# Redesigning a nanobody against an actinomycete cupin

The target was a cupin type-2 domain-containing protein from Actinomycetes.

Target sequence: MSSKEQMAGSAESQARLAELSSAITVLQSAKPPFVPEGAEGMTIRVDYPPGNPGLPPHRHSGPAFGYVLEGEMLFELEGEPERVIRAGETFWEPGGEVIHYQDGNNRTDAWSRFIVTMFCAPGQPMVTLVDDEELVQRRHLRAPRPGA

Starting nanobody, numbered sequentially rather than by an antibody scheme: QVQLQESGGGLVQAGGSLRLSCAASGRTGSIVAMGWFRQAPGKEREFVATISWGEGRTYYTDSVKGRFTISRDNAKNTVYLQMNSLKPDDTAVYYCAAEVLLSSSSRFFLLKFYWGQGTQVTVSS

All structures and changes in binding described here were computed, and none was checked by experiment.

## 1. p.Ser52Tyr and p.Arg107Leu

The nanobody's Ser52, in CDR2, rested on target Pro53. Its Arg107, in CDR3, formed a salt bridge with target Glu40 and a backbone hydrogen bond with Met126. Predicted binding was much weaker than for the starting baseline, and no reliable pose emerged. Crowding by tyrosine, loss of the charge pair, or both may have been responsible.

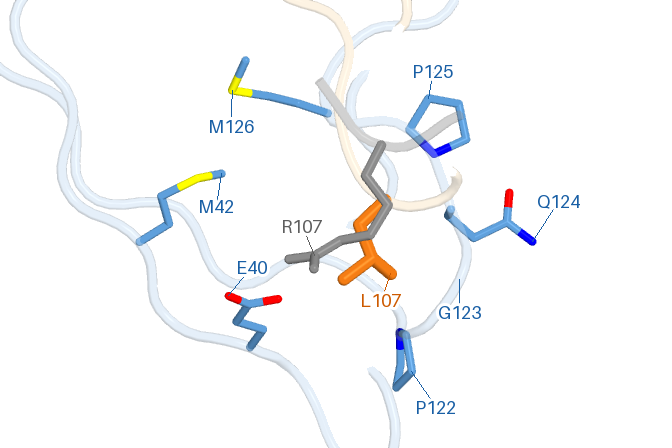
p.Arg107Leu near target Glu40, Met42 and Met126, with the old side chain gray, the new one orange and target residues blue. In every panel, a dashed line is a polar contact in that particular model; the description keeps to bonds found in a majority of the models.

## 2. p.Ser52Tyr, p.Arg107Leu and p.Phe113Tyr

The same pair was joined by a substitution at CDR3's Phe113, which grazed target Asn52. Again the modelled interface deteriorated sharply. Without a trustworthy pose, the added hydroxyl could not be judged.

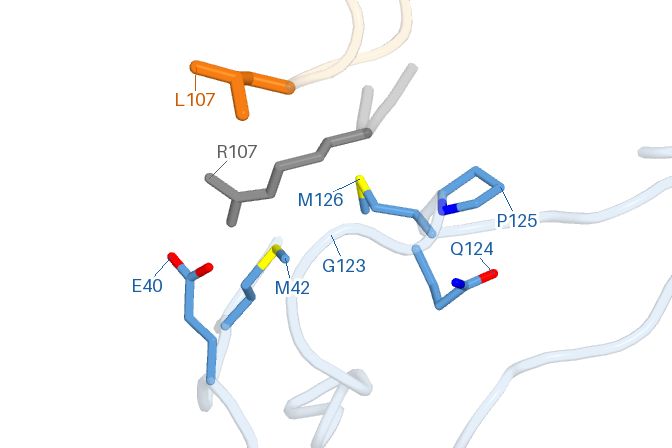
p.Arg107Leu laid onto the earlier pose, beside target Glu40, Met42 and Met126.

## 3. p.Val32Ala and p.Ala33Pro

In CDR1, Val32 lay against target Pro56 and Ala33 against Pro53. The substitutions were expected to reduce affinity greatly. Neither new residue held a steady contact, and the nanobody's Thr50 and Ser52 left target Pro53, although Met34 and Thr50 gained contacts nearby. Alanine's shorter reach and proline's restricted backbone may have unsettled the fit.

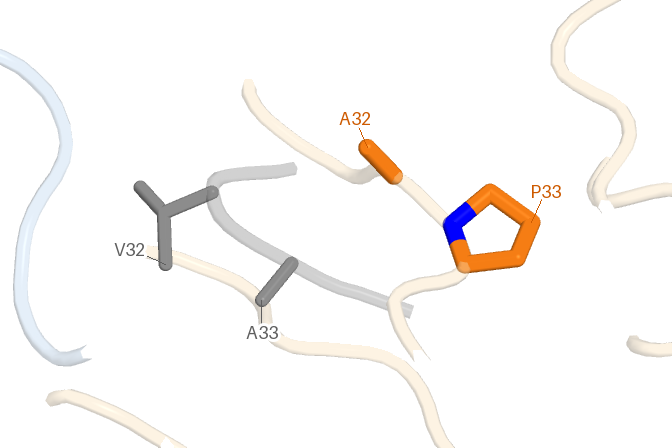
p.Val32Ala and p.Ala33Pro, with the old binder laid onto the new pose and no target residue near enough to draw.

## 4. p.Glu99Leu and p.Arg107Ile

CDR3's Glu99 hydrogen-bonded to target Asn52, while Arg107 held Glu40 and the Met126 backbone. Predicted binding was reduced. Leu99 settled against target Asn52 and Pro53, and Ile107 against Met42. Nonpolar packing apparently did not repay the lost polar bonds.

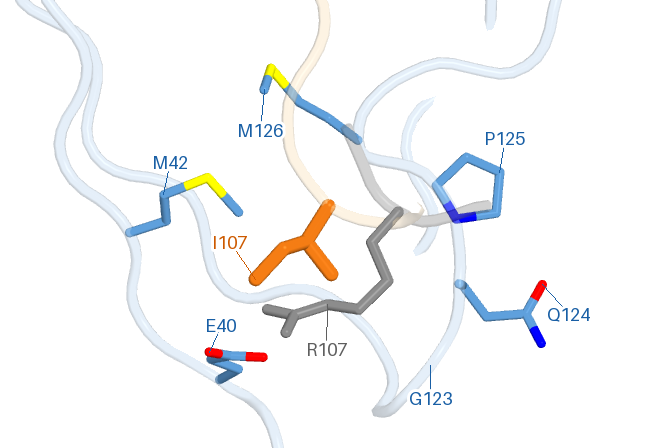
p.Arg107Ile beside target Glu40, Met42 and Met126.

## 5. p.Ser52Tyr, p.Arg107Leu and p.Phe108Tyr

This design combined the first pair with a change at CDR3's Phe108, which lay on target Met42 and Met126. Predicted binding fell far below the baseline, with no dependable pose. The pair had done likewise by itself, so little could be inferred about Tyr108.

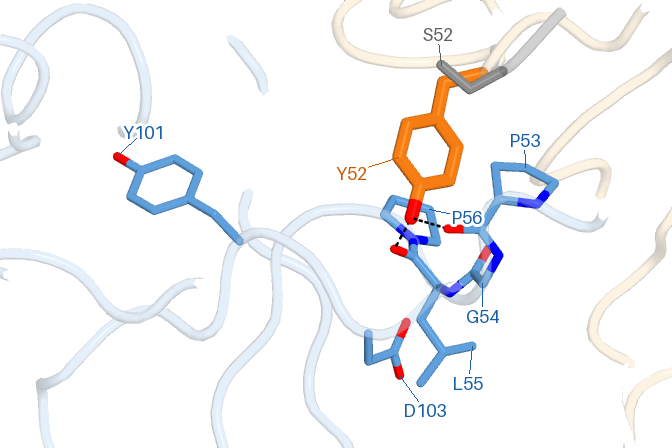
p.Ser52Tyr among target Pro53, Leu55, Pro56 and Tyr101.

## 6. p.Gly54Tyr, p.Phe108Tyr and p.Phe113Tyr

The nanobody's Gly54, in CDR2, had no steady contact. Phe108 covered target Met42 and Met126, and Phe113 only brushed Asn52. The modelled interface improved, and this design became the baseline.

Tyr54 reached target Pro57 and Leu135, Tyr108 kept both methionine contacts, and Tyr113 packed against Pro49 while hydrogen-bonding to Asn52. Aromatic rings stack well on prolines, and tyrosine adds a polar tip. The new contacts plausibly helped, though no substitution could be credited individually.

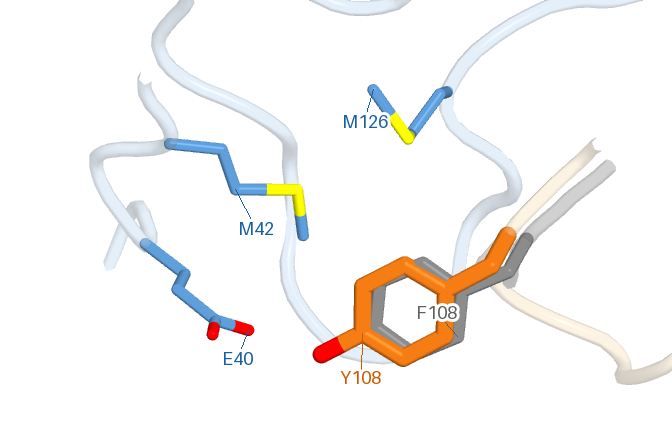
p.Phe108Tyr beside target Glu40, Met42 and Met126.

## 7. p.Ala33Thr, p.Ser52Tyr and p.Arg107Leu

The nanobody's Ala33 and Ser52 both touched target Pro53. Arg107 paired with Glu40 and, in this baseline, bonded to the target backbone at Ala121, Gln124 and Met126. A large drop in affinity was predicted. No credible pose was found, suggesting that the added tyrosines could not offset these changes.

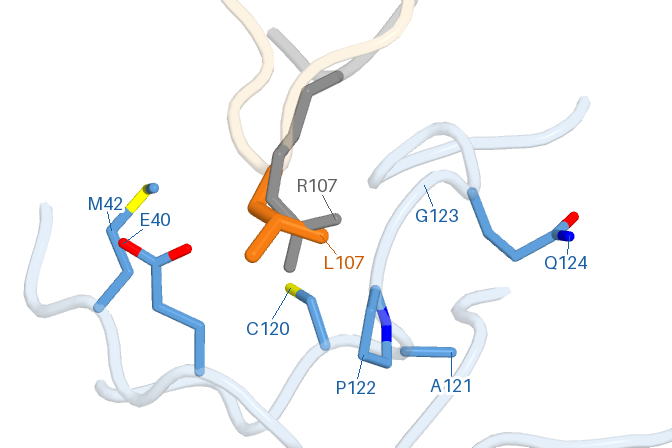
p.Arg107Leu near target Glu40, Ala121 and Gln124.

## 8. p.Arg57Gln, p.Arg107Ser and p.Tyr113Trp

CDR2's Arg57 formed a salt bridge with target Glu82, hydrogen-bonded to Gln102 and lay against the like-charged Arg145. Arg107 held Glu40, and Tyr113 engaged Pro49 and Asn52. Predicted binding was weaker. Gln57 and Trp113 made only glancing contacts, and Ser107 kept just the backbone bond to target Met126. Losing both salt bridges and the tyrosine's hydrogen bond probably outweighed any relief of repulsion.

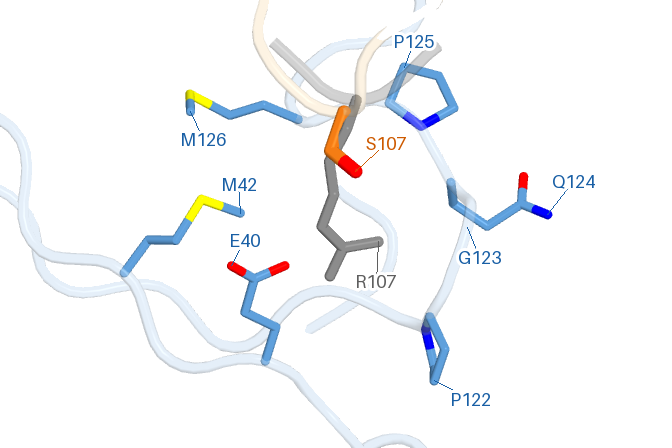
p.Arg107Ser near target Glu40, Gln124 and Met126.

## 9. p.Ser30Gly and p.Glu99Asp

Ser30, in CDR1, had no stable target contact, and Glu99 hydrogen-bonded to target Asn52. Together the substitutions were expected to enhance affinity, and both joined the baseline. Gly30 remained out of contact and Asp99 kept the bond, so the contacts did not explain the gain. A shorter acid may be easier to hold in place, or glycine may have relaxed the loop.

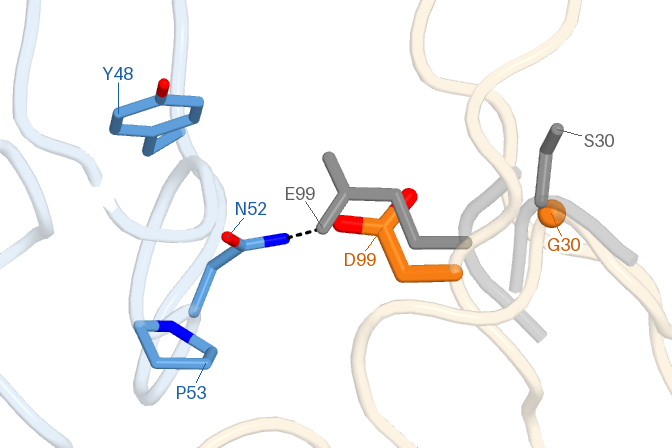
p.Glu99Asp and p.Ser30Gly, shown with target Tyr48, Asn52 and Pro53.

## 10. p.Thr50Tyr, p.Ser52Asn and p.Tyr108Glu

CDR2's Thr50 bonded to the backbone of target Gly51 and, like Ser52, touched Pro53. Tyr108 rested on target Met126. The modelled interface deteriorated badly. Tyr50 packed against target Asn52 and Pro53 but lacked the backbone bond, while the nanobody's new Asn52 had no steady partner. Glu108 scarcely reached Met126, and a carboxylate likely suited that nonpolar side chain poorly.

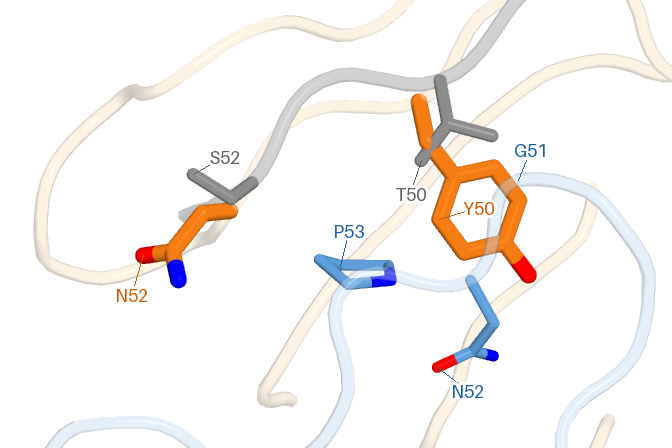
p.Thr50Tyr and p.Ser52Asn beside target Gly51, Asn52 and Pro53.

## 11. p.Ser52Tyr and p.Arg107Leu

The first pair returned on the current baseline, where Ser52 touched target Pro53 and Arg107 paired with Glu40. Predicted binding was far weaker. This time a shifted pose emerged, with Tyr52 against target Pro53, Leu55 and Pro56 and bonded to the Leu55 backbone. Leu107 only skimmed Gln124 and Met126. The ring may have won its extra contacts by displacing the nanobody.

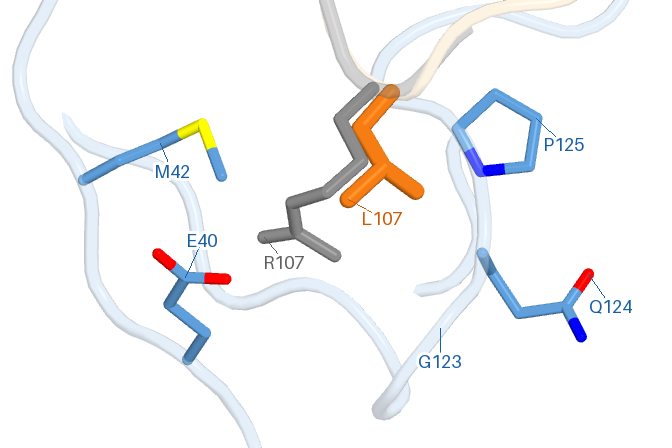
p.Arg107Leu near target Glu40, Met42 and Gln124.

## 12. p.Ala33Thr and p.Arg107Leu

Here Ser52 stayed, while Ala33, on target Pro53, and Arg107, paired with Glu40, were replaced. Expected affinity dropped steeply. Thr33 still touched Pro53, and Leu107 lay against target Gly123 and Gln124, but Tyr54 lost Pro57 and Leu135. Large losses therefore did not require Tyr52. The missing salt bridge was a likely contributor, though threonine's bulk could also have mattered.

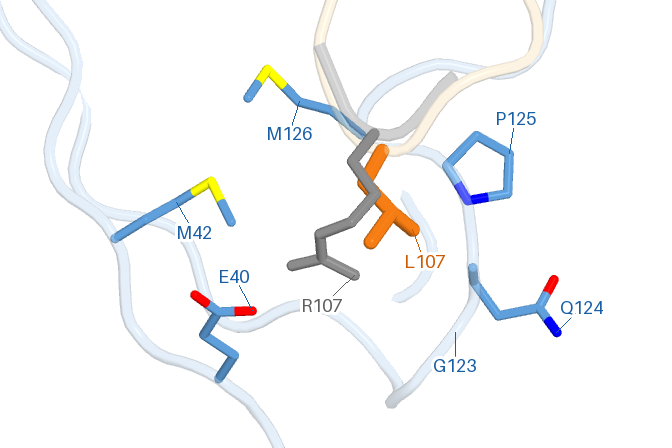
p.Arg107Leu beside target Glu40, Gly123 and Gln124.

## 13. p.Arg57Tyr, p.Tyr59Met and p.Leu111Ile

Arg57 engaged target Glu82, Gln102 and Arg145, CDR2's Tyr59 lay on Pro53, and CDR3's Leu111 met Tyr48 and Leu55. Predicted binding was reduced. Tyr57 packed against target Gln102 and Arg145 and hydrogen-bonded to Arg142, Met59 moved to Gly51, Asn106 and Thr108, and Ile111 hardly touched Leu55. The new contacts seemingly could not replace the Glu82 salt bridge and the original packing.

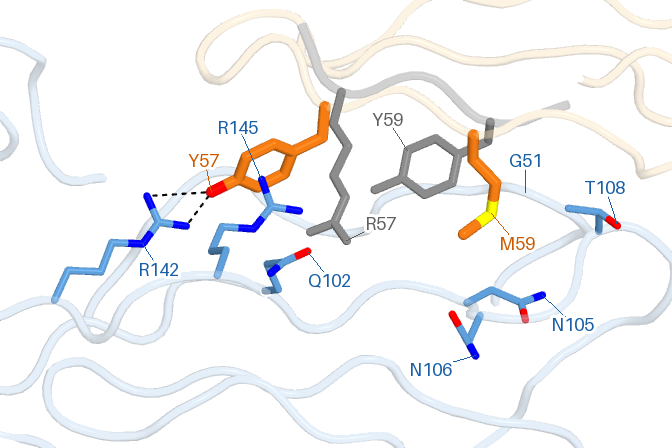
p.Arg57Tyr and p.Tyr59Met among target Gly51, Gln102, Thr108, Arg142 and Arg145.

## 14. p.Leu101Thr and p.Arg107Tyr

CDR3's Leu101 leaned on target Leu129, and Arg107 paired with Glu40. The modelled interface deteriorated. Thr101 made no lasting contact, although the nanobody's Phe109 picked up Leu129. Tyr107 hydrogen-bonded to target Glu40 and the Met126 backbone and touched Gln124. A neutral hydroxyl may have been a poor stand-in for a positive charge, and threonine was probably too short and polar.

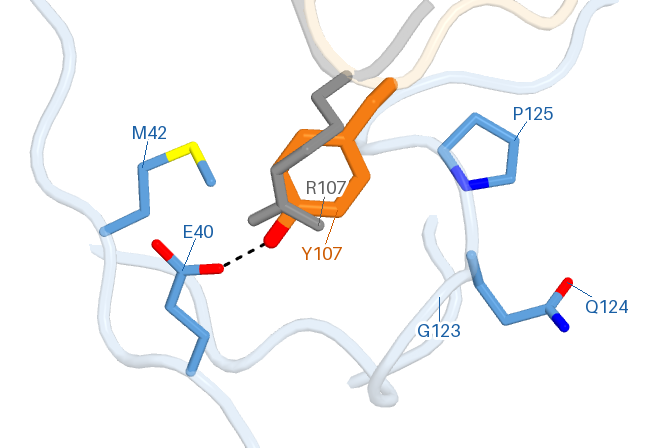
p.Arg107Tyr beside target Glu40, Met42 and Gln124.

## 15. p.Asp99Gln and p.Tyr108Leu

Asp99 hydrogen-bonded to target Asn52, and Tyr108 covered Met126. Predicted binding was much weaker. Gln99 kept the bond, but Leu108 made only slight contact with Met126, and Tyr54 traded target Pro57 and Leu135 for Pro56. Methionine often packs favorably against aromatic rings, so losing the ring may have hurt, as may losing the charge at position 99.

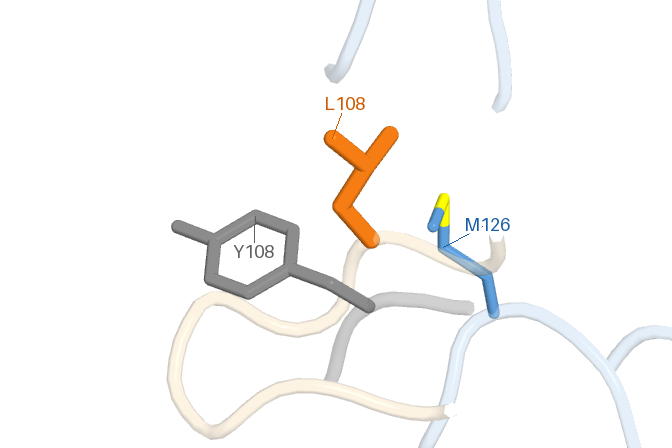
p.Tyr108Leu next to target Met126.

## 16. p.Ser52Gly and p.Tyr113Gln

The nanobody's Ser52 touched target Pro53, while Tyr113 packed against Pro49 and bonded to Asn52. These substitutions were expected to reduce affinity substantially. Gly52 had no steady contact, and Gln113 barely reached either partner. Both changes removed packing against target prolines, which probably loosened the hold on that loop.

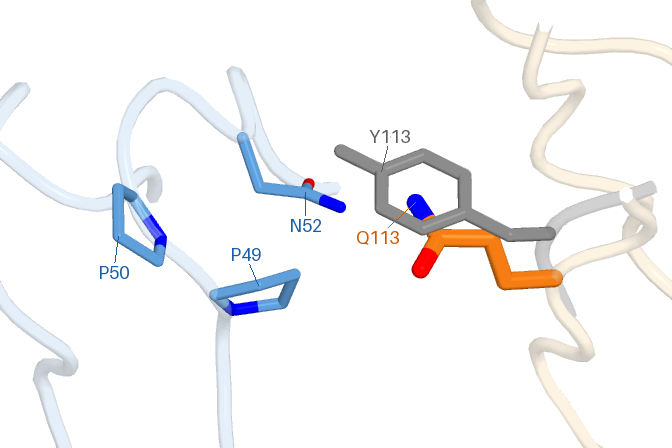
p.Tyr113Gln near target Pro49, Pro50 and Asn52.

## What the predictions favor

Design 9 was the best overall, with a confidently modelled interface and far stronger predicted binding than the starting nanobody. It carried p.Ser30Gly, p.Gly54Tyr, p.Glu99Asp, p.Phe108Tyr and p.Phe113Tyr.

Final sequence: QVQLQESGGGLVQAGGSLRLSCAASGRTGGIVAMGWFRQAPGKEREFVATISWYEGRTYYTDSVKGRFTISRDNAKNTVYLQMNSLKPDDTAVYYCAADVLLSSSSRYFLLKYYWGQGTQVTVSS

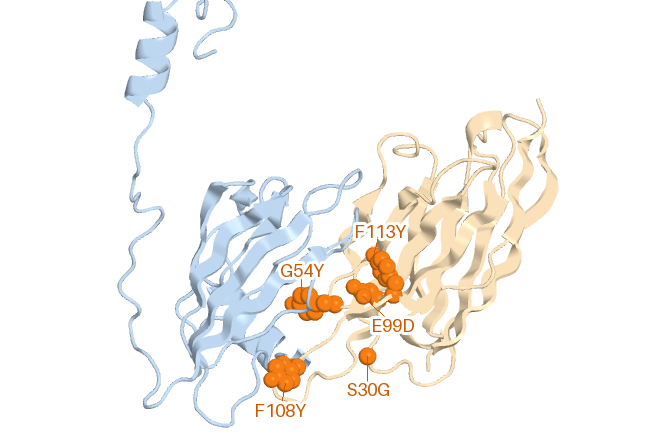
The final complex, with the target pale blue, the nanobody pale orange and side chains that differ from the start as orange spheres.

Substitutions always came in groups, so preferences at individual positions are inferences. Along the target's proline-rich loop from Pro49 to Pro57, the predictions favor a close fit, with the binder's small Ala33, Thr50 and Ser52 around Pro53 and Val32 against Pro56. Aromatic residues line the same loop: framework Phe47 at Pro50 and Gly51, Tyr59 at Pro53, Tyr54 at Pro57, and Tyr113 at Pro49. A short acid at binder position 99 and the Tyr113 hydroxyl suit target Asn52.

For the nonpolar surface of target Tyr48, Leu55, Met126, Val127 and Leu129, the models favor leucines at binder positions 101 and 111 and aromatic rings at 108 and 109. They also favor matched charges, with the binder's Arg107 facing target Glu40, Arg57 facing Glu82, and Glu55 facing Arg142 and Arg145.

The changes to avoid are those seen only in designs with weaker predicted binding, above all replacing either binder arginine, enlarging or removing the Ser52 side chain, altering Ala33, and giving up the acid at 99, the ring at 108 or the tyrosine at 113.